The target is an immunity repressor, a kind of protein that temperate phages use to keep their lytic genes switched off. The site on it spans several helices and neighbouring loops, and mixes arginines, histidines and other polar residues with some nonpolar surface.

Target sequence: MTAPTTAEVLAHIDQLTAAGMTKQRICHLASIHPSQMSRYAQGLRAPAVDTASRILAITPDTTAPLPVLTEQTLAEEWPHMTSVLGIDGAVGRLANAYHLPARLVRARAVAAGLL

Starting binder, an 85-residue minibinder: SLSPPLRLSLRIYRDAARIQKNALADIAGDVAKRGKVSKKDKKEGRKDLVEFLRIQMGLKKKLAKKMANEIVNEGVAEVEAEAAA

This is the structural model for those sequences.
Amino acid sequence: MTAPTTAEVLAHIDQLTAAGMTKQRICHLASIHPSQMSRYAQGLRAPAVDTASRILAITPDTTAPLPVLTEQTLAEEWPHMTSVLGIDGAVGRLANAYHLPARLVRARAVAAGLL
Amino acid sequence: SLSPPLRLSLRIYRDAARIQKNALADIAGDVAKRGKVSKKDKKEGRKDLVEFLRIQMGLKKKLAKKMANEIVNEGVAEVEAEAAA
């Protein structure tokens, strides 16, 4: 069994993104920083065997659709989360759960009339 | 033992440390050849962790820099010790 090449890893990432998976989600699943994935793509760094294996194990079929922060979902979760965590805490938790920047979560809450 | 600010955010620390450990694994061959992690690789690691801690975890810049520094130093010491063995 031969170690995966950087080219094989990059080809797999391209397949995952073509299937609709974001690079941010791939990085989260592989426990790497997005800058490290960029370094692989630029040829500046080769992934270690374990990192390459984690990326190659990600498949579109085993990955549930990414959760989408809809206006309805936001409205349903917001009152409880803010009562328990406060506004800043709720924004942070939603940002982590939906893989969004905190400023976008805050903007969606404003647009929904919750903030 | 960890400082009090780092204990308050154990999950955040664990996530950042795992990212750094994985980044250091990518250069383990270079470290084995040289015996140490280069200054450029240390700076790169600190920059990445500060960005993660500030943007993903919401820490203020001063705390993010302190935590990133500690995590990088700890990971570098571990990898360099492994290279010496």

All structures and binding effects described here are predicted by computation, and none is measured in a laboratory.

The binder meets the target with its first and second helices. Each variant is made from the best design so far, called the incumbent, and compared with it. Edits always refer to the binder, and they carry forward only when a variant replaces the incumbent.

Following Asp26→Pro/Glu51→Lys, predicted binding is greatly reduced. In the incumbent, Asp26 on the first helix hydrogen-bonds to the target's Gln36, Tyr40 and Ala48 backbone, while resting against its Tyr40, Arg45 and Pro47. Binder Glu51, on the second helix, only grazes target His33 and Ser35. The variant cannot be placed reliably on the target. Proline lacks aspartate's carboxylate and tends to distort helices, making it the likelier culprit, but the edits are not separated here.

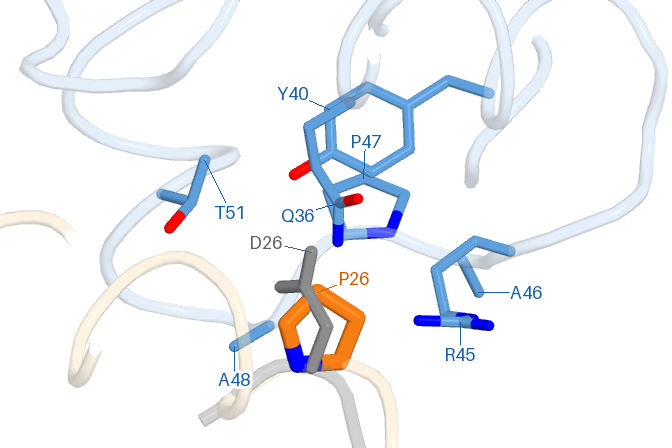
Asp26→Pro is overlaid on the incumbent's pose near target Gln36, Tyr40 and Ala48, with the old side chain gray, the new one orange and target residues blue. Only one of the repeated predictions is pictured each time, with dashes for its possible hydrogen bonds; the description keeps to bonds found in a majority of the models.

With Ala23→Val, the binder is expected to bind far less avidly. Its Ala23, on the first helix, just brushes target Gln36, and the valine variant yields no trustworthy complex. So light a contact explains little, though there may be no room here for a branched side chain.

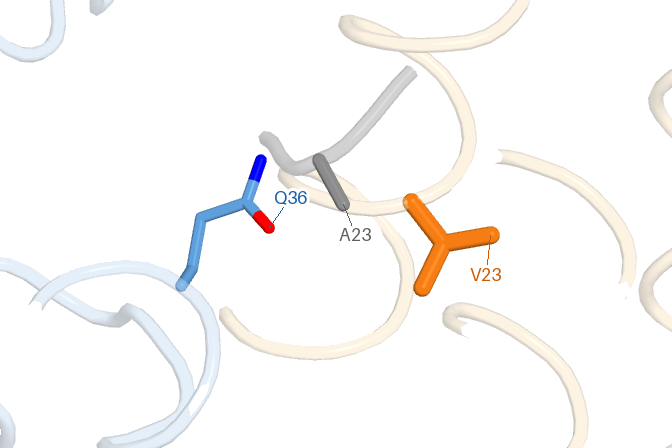
Ala23→Val is laid onto the incumbent's pose beside target Gln36.

The binder bearing Glu44→Asp is predicted to engage the target much less tightly than the incumbent does. Its Glu44, on the second helix, lies against target Arg39 and forms salt bridges with that residue and target Arg45. Aspartate keeps the charge but is one methylene shorter, which suggests that reach matters, although no dependable structure emerges to confirm it.

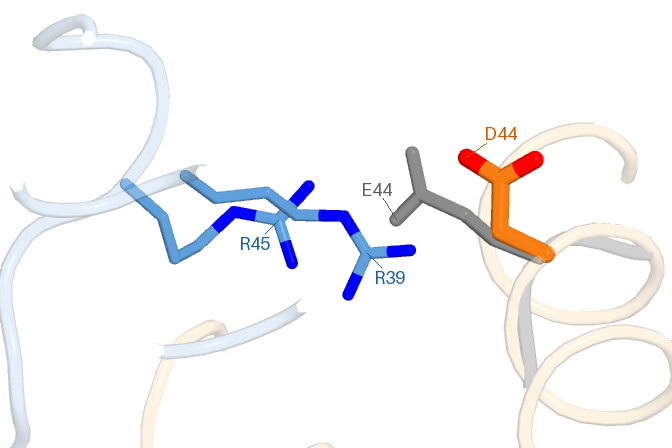
Glu44→Asp is superimposed on the incumbent's pose with target Arg39 and Arg45.

Following Tyr13→Lys/Glu44→Ala, computed binding falls sharply, and the binder's position becomes uncertain. Its Tyr13, on the first helix, has no lasting contact with the target, whereas alanine at 44 gives up the charge that pairs with the target's arginines. That loss is the simpler explanation, though the lysine could also affect the binder's own fold.

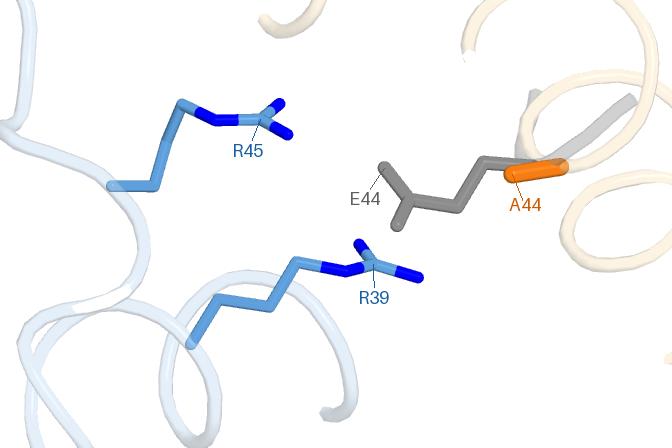
Glu44→Ala is overlaid on the incumbent's pose next to target Arg39 and Arg45.

With Asn22→Tyr, the binder is predicted to bind less avidly. From the first helix, its Asn22 hydrogen-bonds to the backbone of target Ser31 and to target Arg54. A compact amide can donate and accept hydrogen bonds at once, and tyrosine's distant hydroxyl probably cannot reproduce that geometry. No reliable complex is obtained.

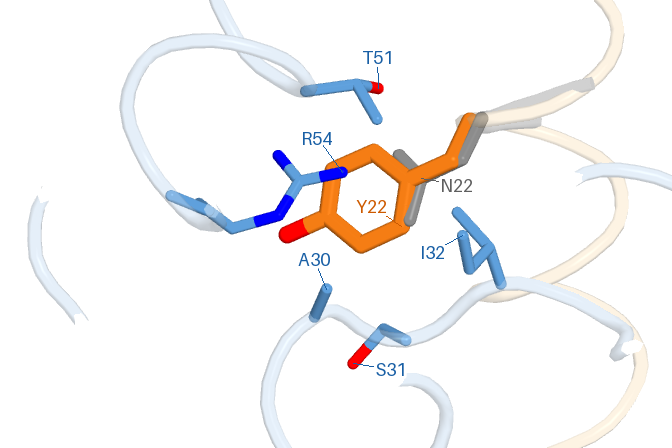
Asn22→Tyr is laid onto the incumbent's pose near target Ser31, Thr51 and Arg54.

The binder bearing Gln56→Tyr is modelled as engaging the target more tightly than the incumbent does. Its Gln56, on the second helix, skims target Gln24 and Asn96. Tyrosine keeps these neighbours and also reaches the target's Pro34, Gly92 and Arg93. Every one of these contacts is faint, so better filling of the space by the broad ring is only a tentative explanation. This variant becomes the incumbent.

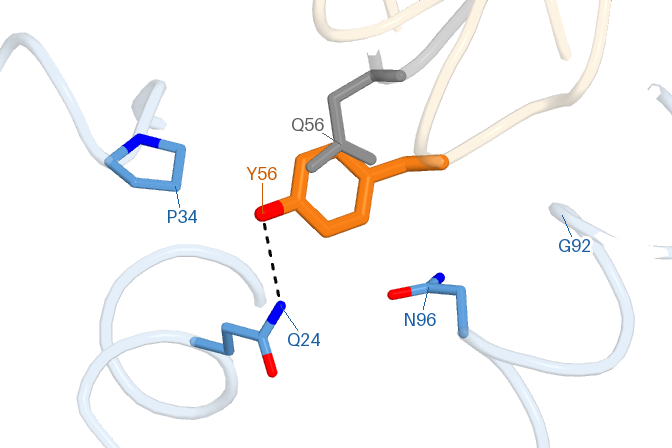
Gln56→Tyr is shown with target Gln24, Pro34, Gly92 and Asn96.

Following Pro5→Gln/Ile55→Asn/Met57→Glu, predicted binding is enhanced. Binder Pro5 and Ile55 have no persistent target contacts beforehand. Now Gln5, early in the first helix, rests on target His80 and Val84, and the backbone of Asn55, on the second, hydrogen-bonds to target Asn96. Where binder Met57 merely leans on target Arg93, glutamate forms a salt bridge with it. Any of these could contribute, and all three edits carry forward.

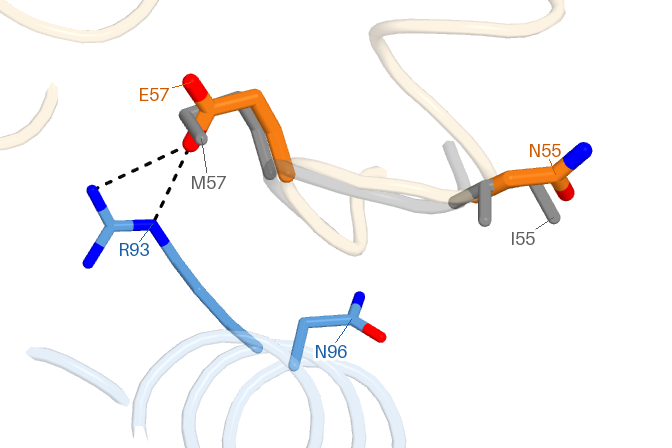
Met57→Glu/Ile55→Asn is shown with target Arg93 and Asn96.

With Tyr56→Gln, the binder is expected to bind much less avidly. In the current incumbent, Tyr56 lies against target His28 and hydrogen-bonds through its backbone to target Asn96. Restoring glutamine leaves no well-defined complex. Since glutamine has the same backbone, the ring is probably what matters.

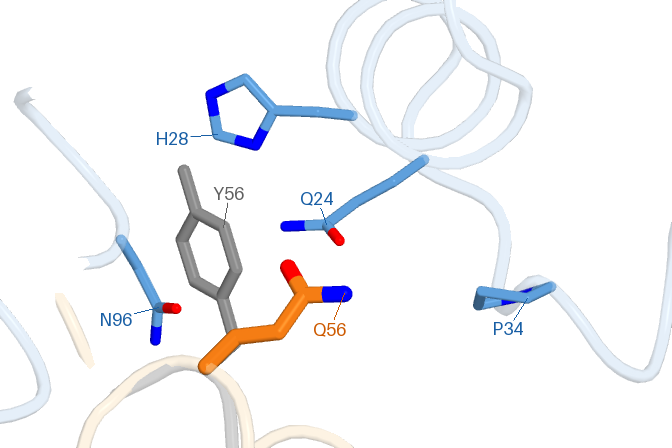
Tyr56→Gln is superimposed on the incumbent's pose among target Gln24, His28, Pro34 and Asn96.

The binder bearing Asp48→Phe is predicted to engage the target far less tightly than the incumbent does. Its Asp48, on the second helix, forms a salt bridge with target Arg39 and sits against target His33, to which its backbone also hydrogen-bonds. The variant has no reliable placement, plausibly because a bulky, uncharged ring suits this polar spot poorly.

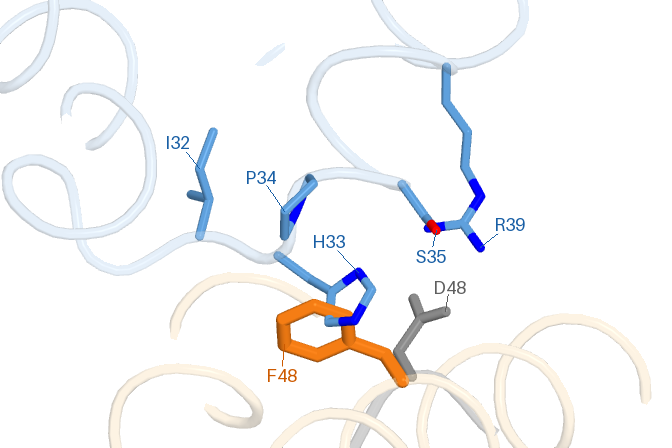
Asp48→Phe is overlaid on the incumbent's pose near target His33, Ser35 and Arg39.

Following Asn22→Phe, modelled binding is greatly reduced. The ring settles against target Ser31 and Arg54 but cannot make asparagine's hydrogen bonds to them. Elsewhere, binder Asp26 gains a hydrogen bond to target Thr51, while binder Ile19 loses contact with target His33. Read alongside the tyrosine variant, this suggests that aromatic bulk is a poor substitute for the amide's polar contacts.

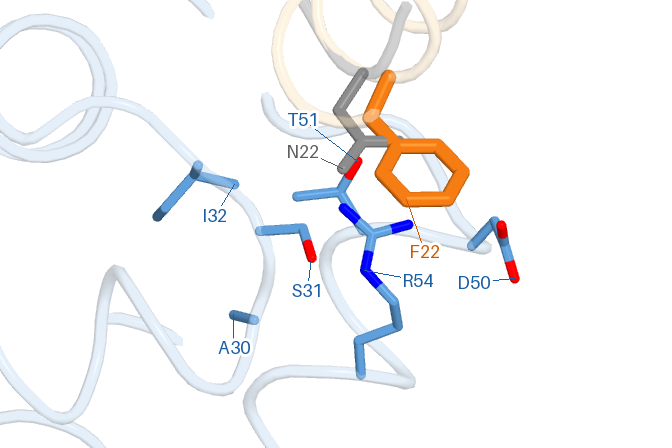
Asn22→Phe is shown with target Ser31, Ile32, Thr51 and Arg54.

With Asn22→Glu/Tyr56→Val/Glu57→Asp, the binder is computed to bind far less avidly, and no credible complex results. It loses a hydrogen-bond donor at 22, the ring that meets target His28, and some of the length of the acid paired with target Arg93. Each could hurt, and their shares cannot be told apart.

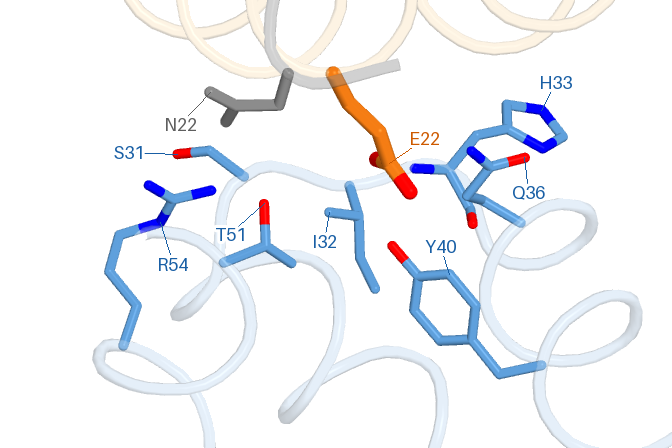
Asn22→Glu is laid onto the incumbent's pose near target Ser31, Thr51 and Arg54.

The binder bearing Asp26→Tyr is expected to engage the target much less tightly than the incumbent does. Position 26 changes alone here, and that is enough to leave the binding mode unresolved. A large ring probably cannot fit where the short carboxylate hydrogen-bonds to the target's Gln36, Tyr40 and Ala48 backbone.

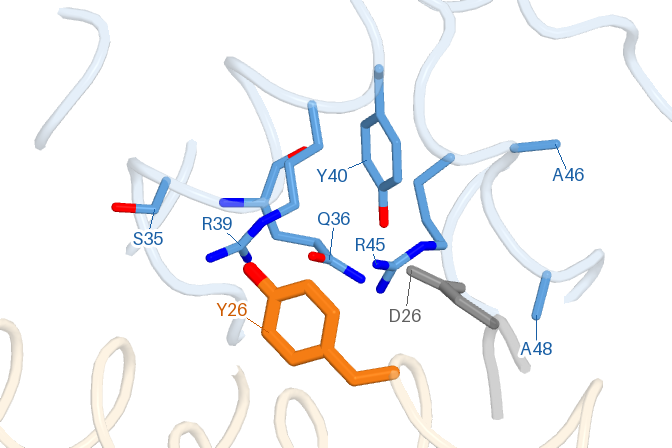
Asp26→Tyr is superimposed on the incumbent's pose among target Gln36, Tyr40, Arg45 and Ala48.

Following Glu44→Asp, now made in the current incumbent, predicted binding again drops steeply. This time there is a structure to inspect. Aspartate keeps the salt bridge to target Arg39 but loses the one to target Arg45, supporting the inference about reach. Binder Ile19 also comes away from target His33. New contacts, binder Leu8 against target Leu85 and a hydrogen bond between binder Asp48 and target Ser35, apparently do not compensate.

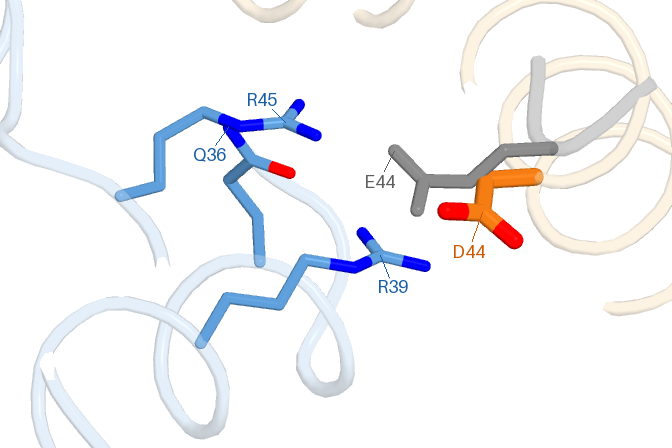
Glu44→Asp is shown with target Gln36, Arg39 and Arg45.

With Ser9→Leu/Asp26→Val, the binder is predicted to bind far less avidly, and it cannot be positioned with confidence. Its Ser9, on the first helix, only brushes target Val84, so little contact is at stake there. Valine at 26 can make none of aspartate's side-chain hydrogen bonds, which makes it the stronger suspect.

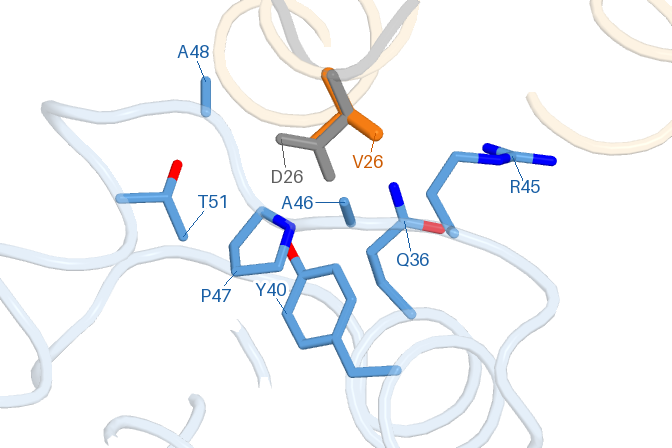
Asp26→Val is overlaid on the incumbent's pose near target Gln36, Tyr40, Pro47 and Ala48.

The binder bearing Gln5→Pro/Ser9→Leu is modelled as engaging the target far more tightly than the incumbent does. Its Leu9 now nestles against target Val84, which serine hardly reaches. The restored Pro5 keeps glutamine's contact with target His80, though not with target Val84. Burial of nonpolar surface by leucine is a plausible source of the gain, but proline may also suit the start of the helix, and neither edit is tested alone. The result also points further to valine as the trouble in the previous variant. Both edits carry forward.

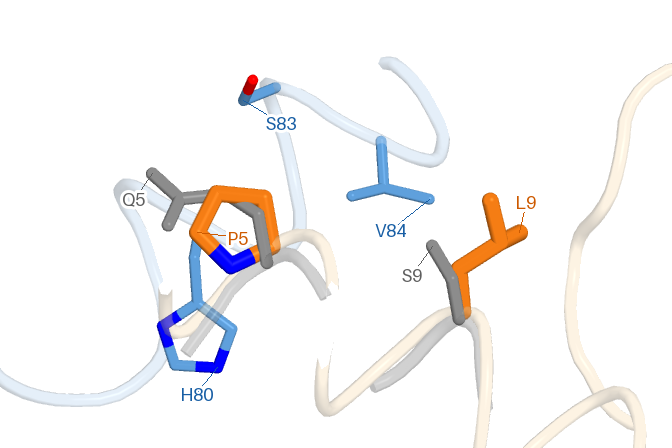
Gln5→Pro/Ser9→Leu is shown with target His80, Ser83 and Val84.

Following Tyr56→Glu/Glu57→Gln, computed binding is greatly reduced, with no dependable complex. In this incumbent, Tyr56 lies against the target's Gln24, His28 and Asn96, and hydrogen-bonds to that histidine as well as keeping its backbone bond. The edits remove the ring and neutralize the partner of target Arg93, and either loss could be responsible.

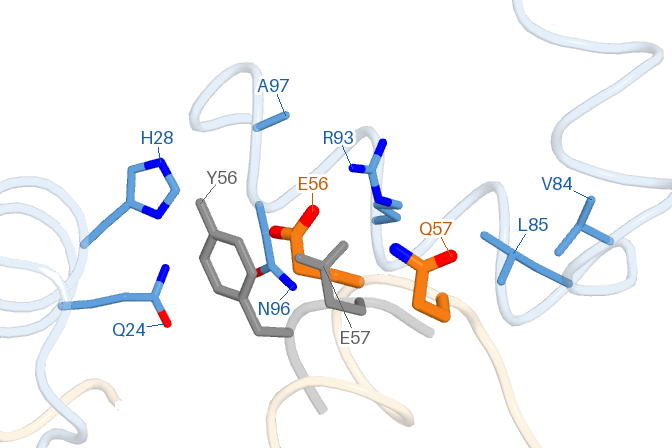
Tyr56→Glu/Glu57→Gln is laid onto the incumbent's pose among target Gln24, His28, Arg93 and Asn96.

With Arg18→Pro/Glu51→Asn, the binder is expected to bind much less avidly. Its Arg18 rests on target Ser31 and hydrogen-bonds to it, while its Glu51 now sits against target His33. The variant's placement is uncertain. Proline would forfeit that hydrogen bond and might kink the first helix, though the shorter side chain at 51 may contribute too.

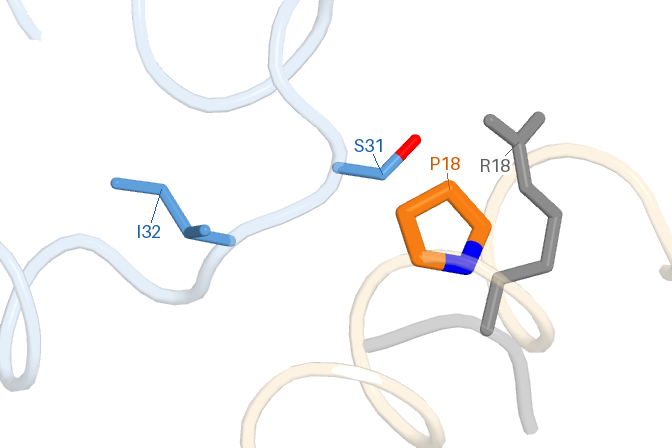
Arg18→Pro is superimposed on the incumbent's pose beside target Ser31 and Ile32.

The binder bearing Pro4→Ser is predicted to engage the target less tightly than the incumbent does. At this position near the start of the first helix, either residue lies against target His80, so the contacts do not explain the difference.

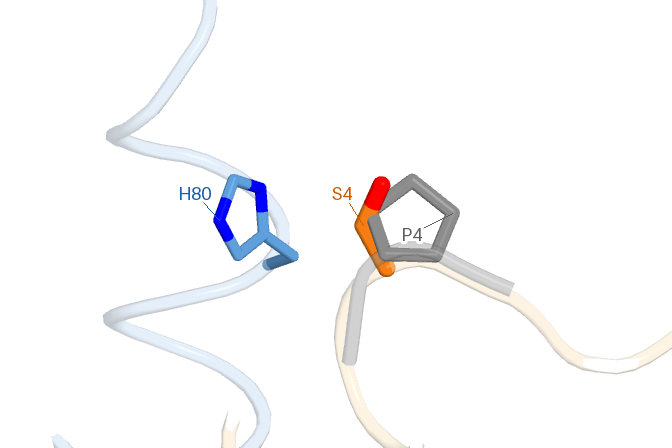
Pro4→Ser is shown beside target His80.

The best design overall is the incumbent carrying Ser9→Leu/Ile55→Asn/Gln56→Tyr/Met57→Glu, with position 5 back at its original proline. It is predicted to bind far better than the starting design, and its interface is modelled with confidence.

Final sequence: SLSPPLRLLLRIYRDAARIQKNALADIAGDVAKRGKVSKKDKKEGRKDLVEFLRNYEGLKKKLAKKMANEIVNEGVAEVEAEAAA

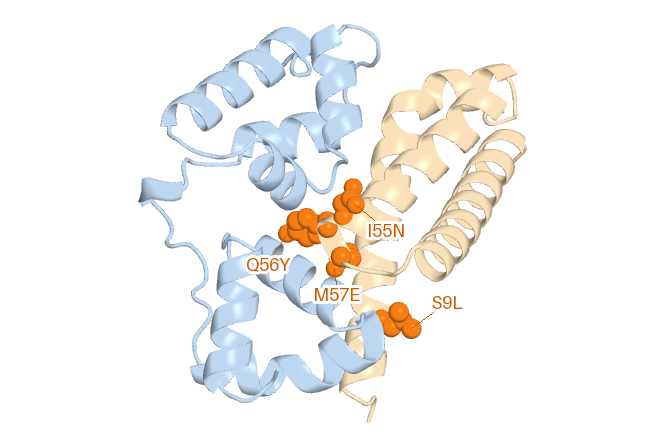
The whole final complex is shown with the target pale blue, the binder pale orange and the side chains that differ from the start as orange spheres.

Against this target, the predictions favor closely fitted polar side chains at the heart of the interface. The binder does best with a small amide at 22 for target Ser31 and Arg54, and with aspartate at 26 for target Gln36, Tyr40 and Ala48. It also benefits from glutamate at 44, long enough to span target Arg39 and Arg45, and from aspartate at 48 beside target His33 and Arg39.

Around these, the favored binder places Tyr56 against target His28, Gln24 and Asn96. Support for its Asn55 at target Asn96, its Glu57 at target Arg93 and its Leu9 at target Val84 comes only from combined edits. That leucine joins binder Pro4, Pro5 and Leu8 in a nonpolar patch over the target's His80, Met81 and Val84.

The predictions argue against aromatic rings at binder positions 22, 26 and 48, valine in place of the small Ala23, a shorter acid at 44, serine at 4 and loss of the ring at 56. Proline in the body of the first helix is probably also best avoided.